Q: The target is the putative sulfur carrier protein NMB0681 from Neisseria meningitidis serogroup B.

Target sequence: MNSETLDVTGLKCPLPILRAKKALAQMQQGDVLTVLATDGGAPGDFEAFCRQTGHVLLDASEQDGVFTLVVQHK

Starting antibody Fv, numbered sequentially along each chain: VH: QVQLVQSGAEVKKPGASVKVSCKGSGYTFTDHNMHWVRQAPGQRLEWIGEIDLPKDVIRYNQKFKGRVTLTVDISASTAYMELSSLRSEDTAVYYCARDETILIPAAIWGQGTLVTVSS VL: DVVMTQSPLSLPVTPGEPASISCRSSQSLSDSDGITILNWYLQKPGQSPQLLIYGVSNRFSGVPDRFSGSGSGTDFTLKISRVEAEDVGVYYCMQDTWYPTTFGQGTKVEIK

Backbone model:
Amino acid sequence: MNSETLDVTGLKCPLPILRAKKALAQMQQGDVLTVLATDGGAPGDFEAFCRQTGHVLLDASEQDGVFTLVVQHK
Amino acid sequence: QVQLVQSGAEVKKPGASVKVSCKGSGYTFTDHNMHWVRQAPGQRLEWIGEIDLPKDVIRYNQKFKGRVTLTVDISASTAYMELSSLRSEDTAVYYCARDETILIPAAIWGQGTLVTVSS
Amino acid sequence: DVVMTQSPLSLPVTPGEPASISCRSSQSLSDSDGITILNWYLQKPGQSPQLLIYGVSNRFSGVPDRFSGSGSGTDFTLKISRVEAEDVGVYYCMQDTWYPTTFGQGTKVEIK
């Protein structure tokens, strides 16, 4: 089980979710991707993405305008 | 046919506020993002912000955050941009612009609204 | 903010001849996913901007095929294969990859 961080701060919708999708495609079952984003649509996008794909959204938090979205590969 | 029709020209004094409207027709208003952009005389286009209607998210250019408010009246298919604490450098033509899709931003533009700020 | 820099700023052309406009961004717009939100607009005298090219190279509906776009990374080009009188105006590039959305300073195309 590997853990990676993806910094997509400053990117506008839809680019954060598209970058995360590409990163997860390079990962294996159980691997964890931590995504840092600033687009206000990111939490909703990641929640919907995980629901649609079967990836698990382990955590979604915000500090100082930065969202941290922790996704585990299905 | 898709059309965006904006409110008429405004003349304001420094310190006042202005609210520009943008009425959309010929499409489902809530399916598309609406941007606001301005152009001061002889200057480049400057993005103010956008309302992402499908996601109910508002994005502001930080330059204007605190002075600009973007709202909509869904029943009237109308978007609004309100800019407060006006200064002479806010004199510009203000445009609304609708996305075609999320990947094709600012595809269809309104006719523009001239806002003049003078003492 | 991502700075978009156009060249030339003024482009006098002879009708029927080609024209080429460059747009450079201070930051890469076409990173690892291949999606680049880079548009070209024409603002004819006294009019609002109209979309010509979206996503670097795709012509918007109703745009003549004499307009084409290309580029990647930080370097983008709009070409007009044969300039017509109706093509005069100011051309802008715009990026929407990075917050905030930013525009180039414009390239004025005029008939000489």

A: All structures and binding effects here are predicted by a model, not measured in experiments.

Q: The first trial swaps I to M at position L:35 and D to Q at position L:96, in the light chain. What happens?

A: Originally, L:I35 rests against target L15 and L:D96 forms a salt bridge with target K12. The pair is predicted to be damaging, so the starting design remains the template. Methionine meets target L18 instead, while glutamine touches K12 without pairing with its charge. That lost bridge may be the cost, though neither swap is isolated.

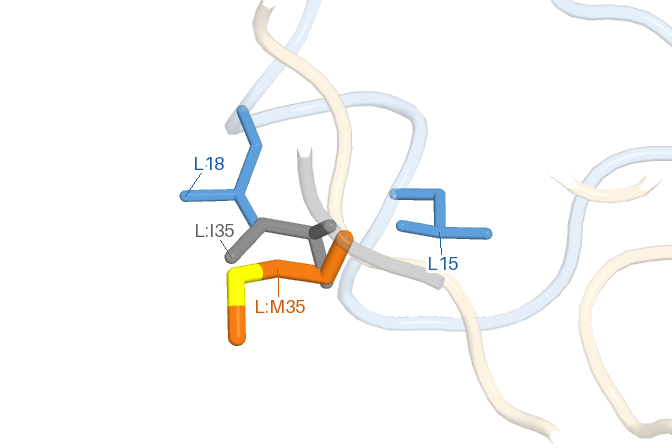
I to M at position L:35, with the old side chain gray, the new one orange, and target L15 and L18 blue. Dashes in these pictures mark polar contacts in a single prediction; the text counts only contacts that most of the models share.

Q: What about A to G at position H:106, in the heavy chain, with T to I at position L:36?

A: Neither residue steadily touches the target. The swaps are predicted to be tolerated, leaving the template unchanged. Their replacements make no steady contact either, although L:D31 loses its salt bridge to target R19.

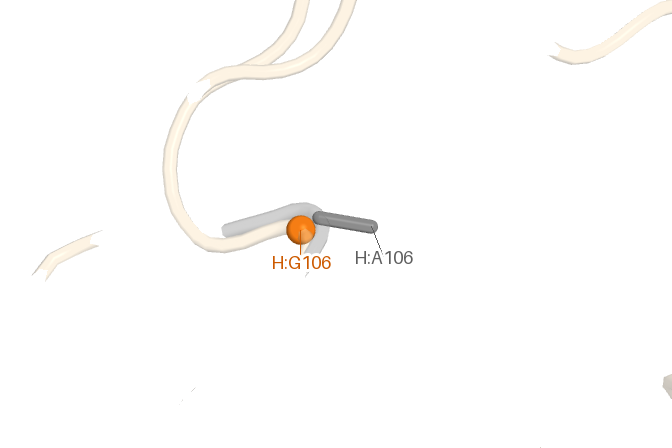
A to G at position H:106, with no target residue close enough to show.

Q: And I to L at position H:102?

A: This CDR-H3 isoleucine lies against target C13 and P14. The swap is expected to enhance affinity and enters the template. Leucine touches the same residues, so the contacts leave the gain unexplained.

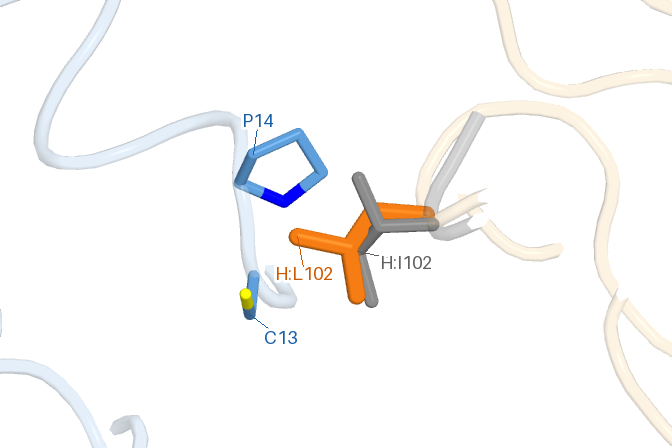
I to L at position H:102, beside target C13 and P14.

Q: How do V to I at position H:57 and T to S at position L:101 fare?

A: The valine contacts target G40, and the threonine hydrogen-bonds to target K12. Predicted affinity is essentially unchanged, and the template stays. Both interactions survive, probably because one side chain remains hydrophobic and the other keeps a hydroxyl.

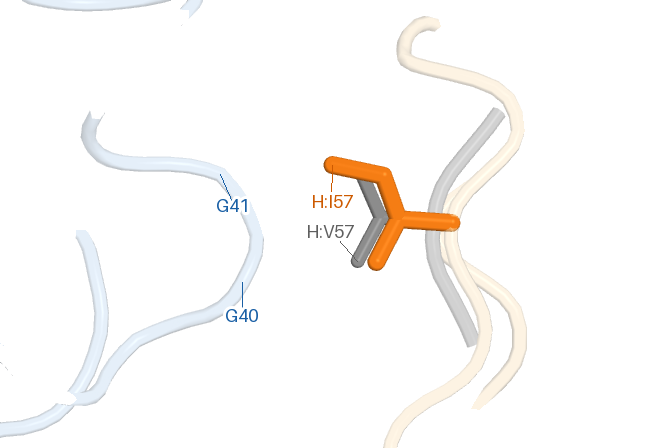
V to I at position H:57, near target G40 and G41.

Q: What of K to H at position H:55 with L to V at position H:102?

A: The lysine makes a salt bridge with target D45, while the leucine covers target C13 and P14. This combination is predicted to be tolerated but is not carried forward. Histidine hydrogen-bonds to D45 and touches target G41, perhaps offsetting the lost bridge. Valine reaches only P14.

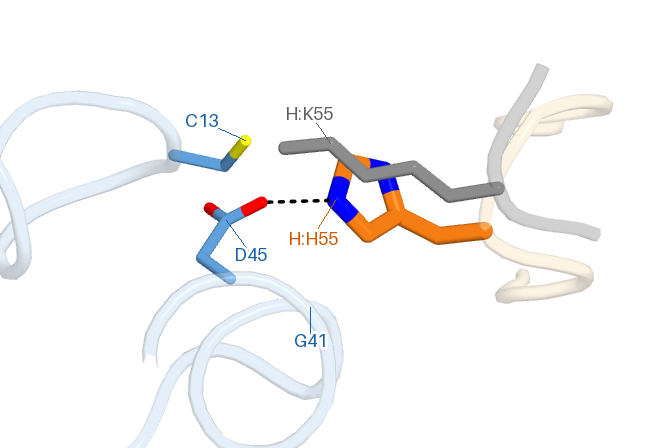
K to H at position H:55, with target C13, G41 and D45.

Q: Suppose L to W at position H:103 comes with T to Q at position L:101?

A: The leucine sits on target P14, and the threonine hydrogen-bonds to target K12. Together the swaps are expected to reduce affinity sharply. Tryptophan still meets P14, but K12 loses both that hydrogen bond and its salt bridge with H:E50. Disturbing the lysine's partners is a plausible cause, as is the added bulk.

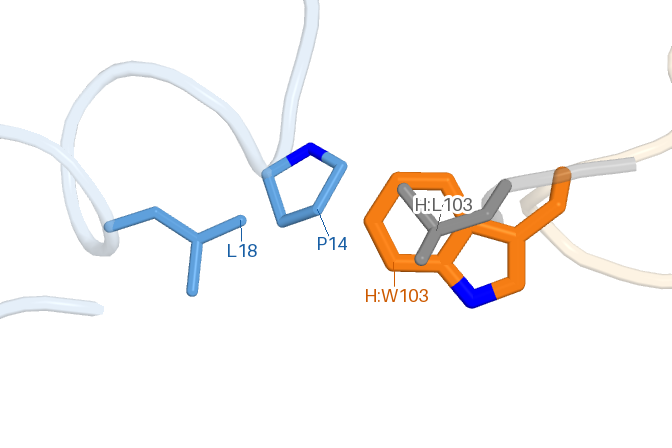
L to W at position H:103, near target P14 and L18.

Q: What follows from D to Y at position L:33 and W to T at position L:98?

A: The aspartate pairs with the charge of target K22, and the tryptophan lies across target G10 and L11. This trial is predicted to be severely damaging. Tyrosine touches target L6, R19 and K22, but the K22 salt bridge disappears, as does the one between L:D31 and R19. Threonine reaches only G10. Lost charge pairing and reduced loop coverage may both contribute.

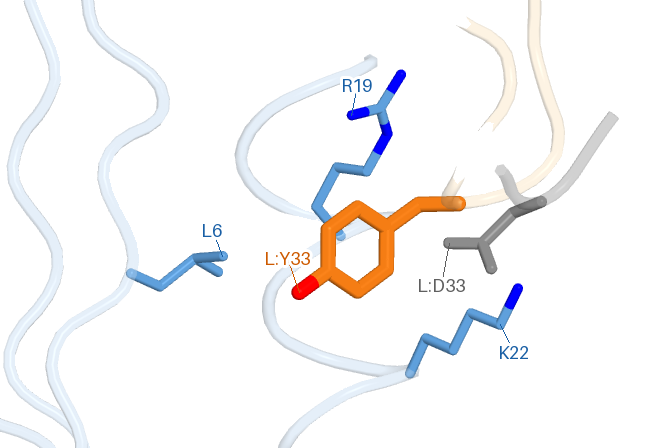
D to Y at position L:33, among target L6, R19 and K22.

Q: And W to N at position L:98, alone?

A: Replacing the ring that covers target G10 and L11 is expected to reduce affinity. Asparagine hydrogen-bonds to the G10 backbone but gives up the packing, suggesting that a small polar group cannot stand in for a broad surface here.

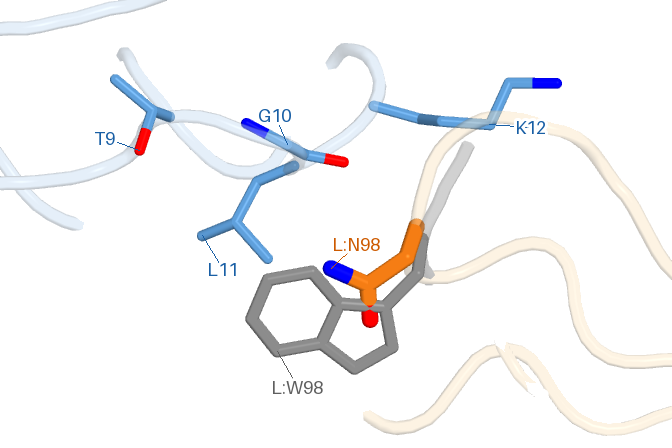
W to N at position L:98, beside target T9 through K12.

Q: What does R to W at position H:59 do?

A: This CDR-H2 arginine forms a salt bridge with target D39. The swap is predicted to be highly damaging. The binder can no longer be placed reliably, so its new contacts are unknown. A bulky neutral ring probably makes a poor substitute for a positive charge facing aspartate.

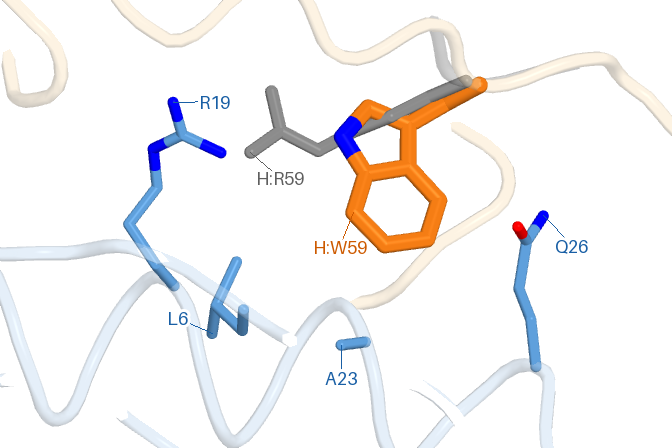
R to W at position H:59, with the old binder overlaid on the new pose near target L6, R19, A23 and Q26.

Q: How about L to P at position H:102 with Y to L at position L:99?

A: The leucine touches target C13 and P14. The tyrosine contacts target L11, K12 and D39, hydrogen-bonding to D39 and, backbone to backbone, to G10. The pair is predicted to be advantageous, and both swaps join the template. Proline retains P14, while L:L99 keeps K12, D39 and the backbone bond. H:R59 now also packs against D39, although L:T101 loses its bond to K12. Proline may stiffen CDR-H3, or leucine may fit better, but their effects cannot be separated.

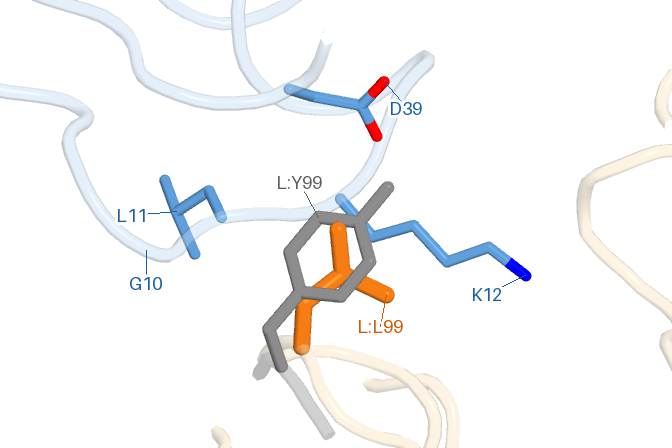
Y to L at position L:99, with target G10, L11, K12 and D39.

Q: What if L to W at position H:103 accompanies W to Q at position L:98?

A: The leucine meets target P14, and the tryptophan covers target G10 and L11. These swaps are expected to reduce affinity. H:W103 adds target L18, but H:P102 loses P14 and glutamine loses L11. The latter echoes the other replacements of L:W98, though either swap could be responsible.

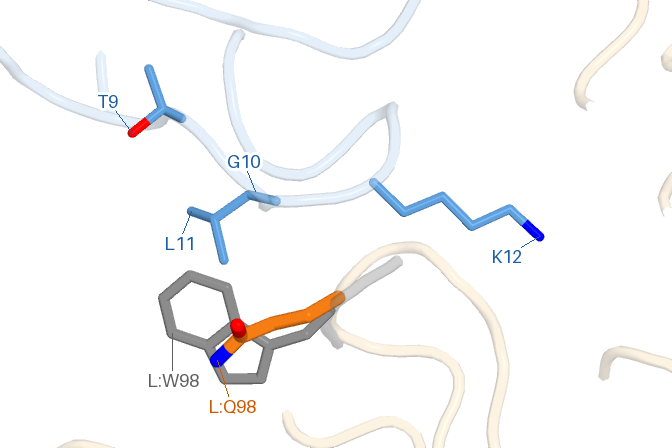
W to Q at position L:98, alongside target T9 through K12.

Q: And L to T at position L:99?

A: The leucine rests against target K12 and D39, with its backbone bonded to G10. Threonine is predicted to be damaging. It keeps that bond and touches G10 and K12, but misses D39, suggesting that side-chain reach matters.

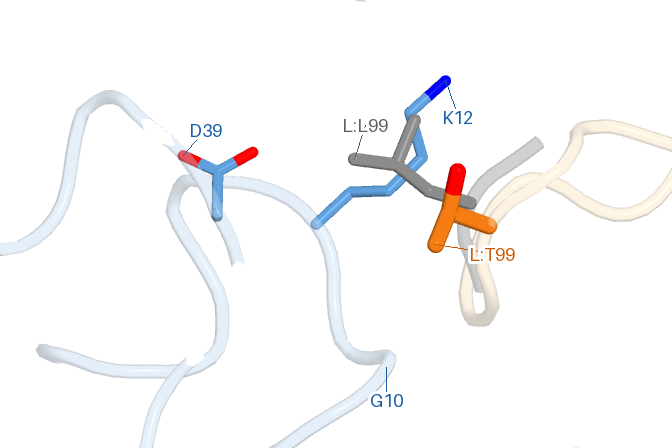
L to T at position L:99, near target G10, K12 and D39.

Q: What comes of T to L at position L:97?

A: This CDR-L3 threonine touches target L15 and shares a backbone hydrogen bond with target K12. The swap is expected to reduce affinity. Leucine keeps both and adds target L11, yet H:P102 slips off target P14 and L:D33 stops packing against target K22. The larger side chain may shift how the binder sits.

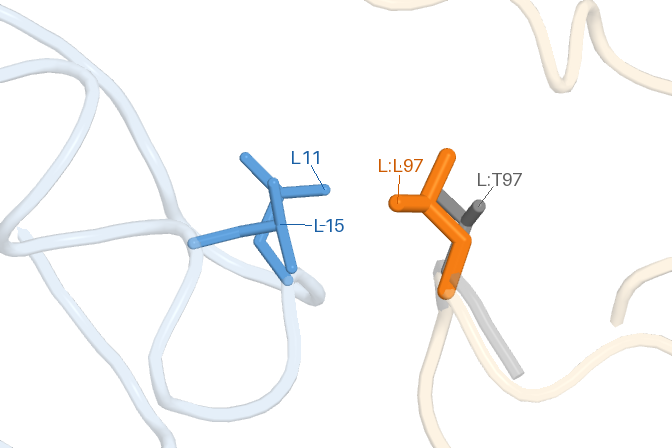
T to L at position L:97, beside target L11 and L15.

Q: How does H to L at position H:35 turn out?

A: The histidine only grazes target K12. Leucine is predicted to be slightly advantageous and becomes part of the template. It has no steady target contact, so no direct interaction explains the small gain.

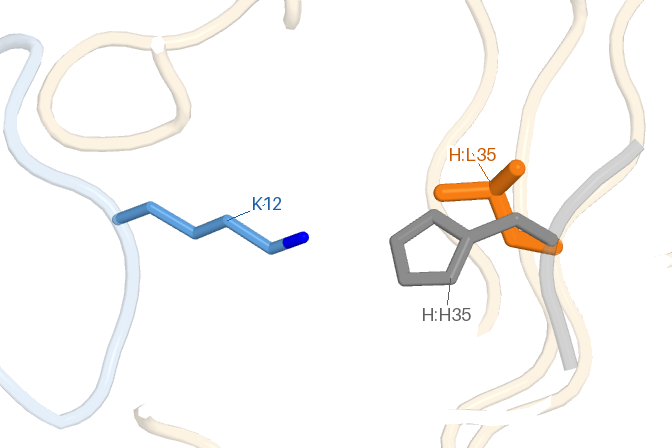
H to L at position H:35, near target K12.

Q: What about D to Q at position L:33 with I to F at position L:35?

A: The aspartate forms a salt bridge with target K22, and the isoleucine contacts target L15. This pair is predicted to be damaging. A backbone hydrogen bond to K22 replaces the bridge, while phenylalanine spans target L15 and L18. The extra packing may not repay the lost charge, or the ring itself may fit poorly.

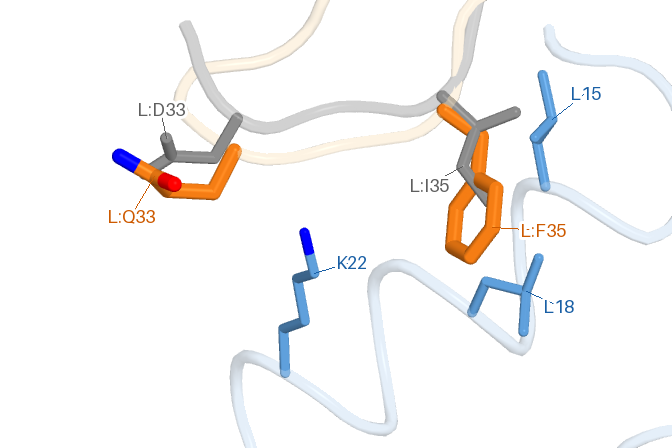
I to F at position L:35 and D to Q at position L:33, with target L15, L18 and K22.

Q: And T to W at position L:97?

A: The threonine meets target L15 and bonds to the target K12 backbone. Tryptophan is expected to reduce affinity greatly. It preserves those contacts and adds target L11, but H:P102 loses target P14 and H:K55 no longer packs against target D45. As with leucine, bulk here seems to unsettle the heavy chain's contacts.

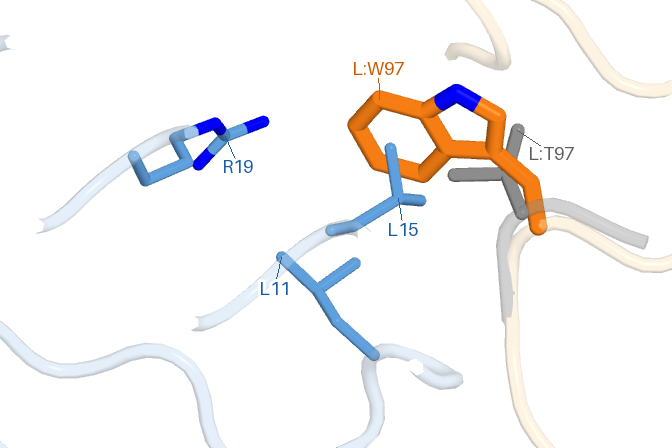
T to W at position L:97, among target L11, L15 and R19.

Q: Which design is best overall?

A: It carries H to L at position H:35, I to P at position H:102 (by way of leucine) and Y to L at position L:99. Together these are expected to enhance affinity greatly over the start, and the interface is modelled with confidence.

Its sequence is: VH: QVQLVQSGAEVKKPGASVKVSCKGSGYTFTDHNMLWVRQAPGQRLEWIGEIDLPKDVIRYNQKFKGRVTLTVDISASTAYMELSSLRSEDTAVYYCARDETPLIPAAIWGQGTLVTVSS VL: DVVMTQSPLSLPVTPGEPASISCRSSQSLSDSDGITILNWYLQKPGQSPQLLIYGVSNRFSGVPDRFSGSGSGTDFTLKISRVEAEDVGVYYCMQDTWLPTTFGQGTKVEIK

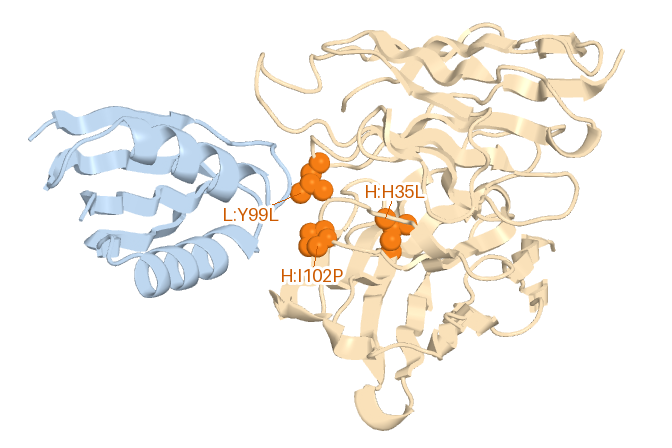
The whole final complex, with the target pale blue, the binder pale orange and side chains that differ from the start as orange spheres.

Q: What does this target want from a binder?

A: The predictions favor complementary charges: H:E50 and L:D96 around target K12, H:R59 facing target D39, and probably L:D33 at target K22. The bridges from H:K55 to target D45 and from L:D31 to target R19 appear more dispensable.

Along the target's G10 to P14 loop, they favor backbone hydrogen bonds from CDR-L3, with small L:T97, broad aromatic L:W98 and L:L99 long enough to reach D39. Nonpolar H:P102 and H:L103 cover P14, while L:I35 meets target L15. They argue against neutralizing the main charge pairs, enlarging L:T97 or shrinking L:W98 and L:L99, even when a swap adds a new contact.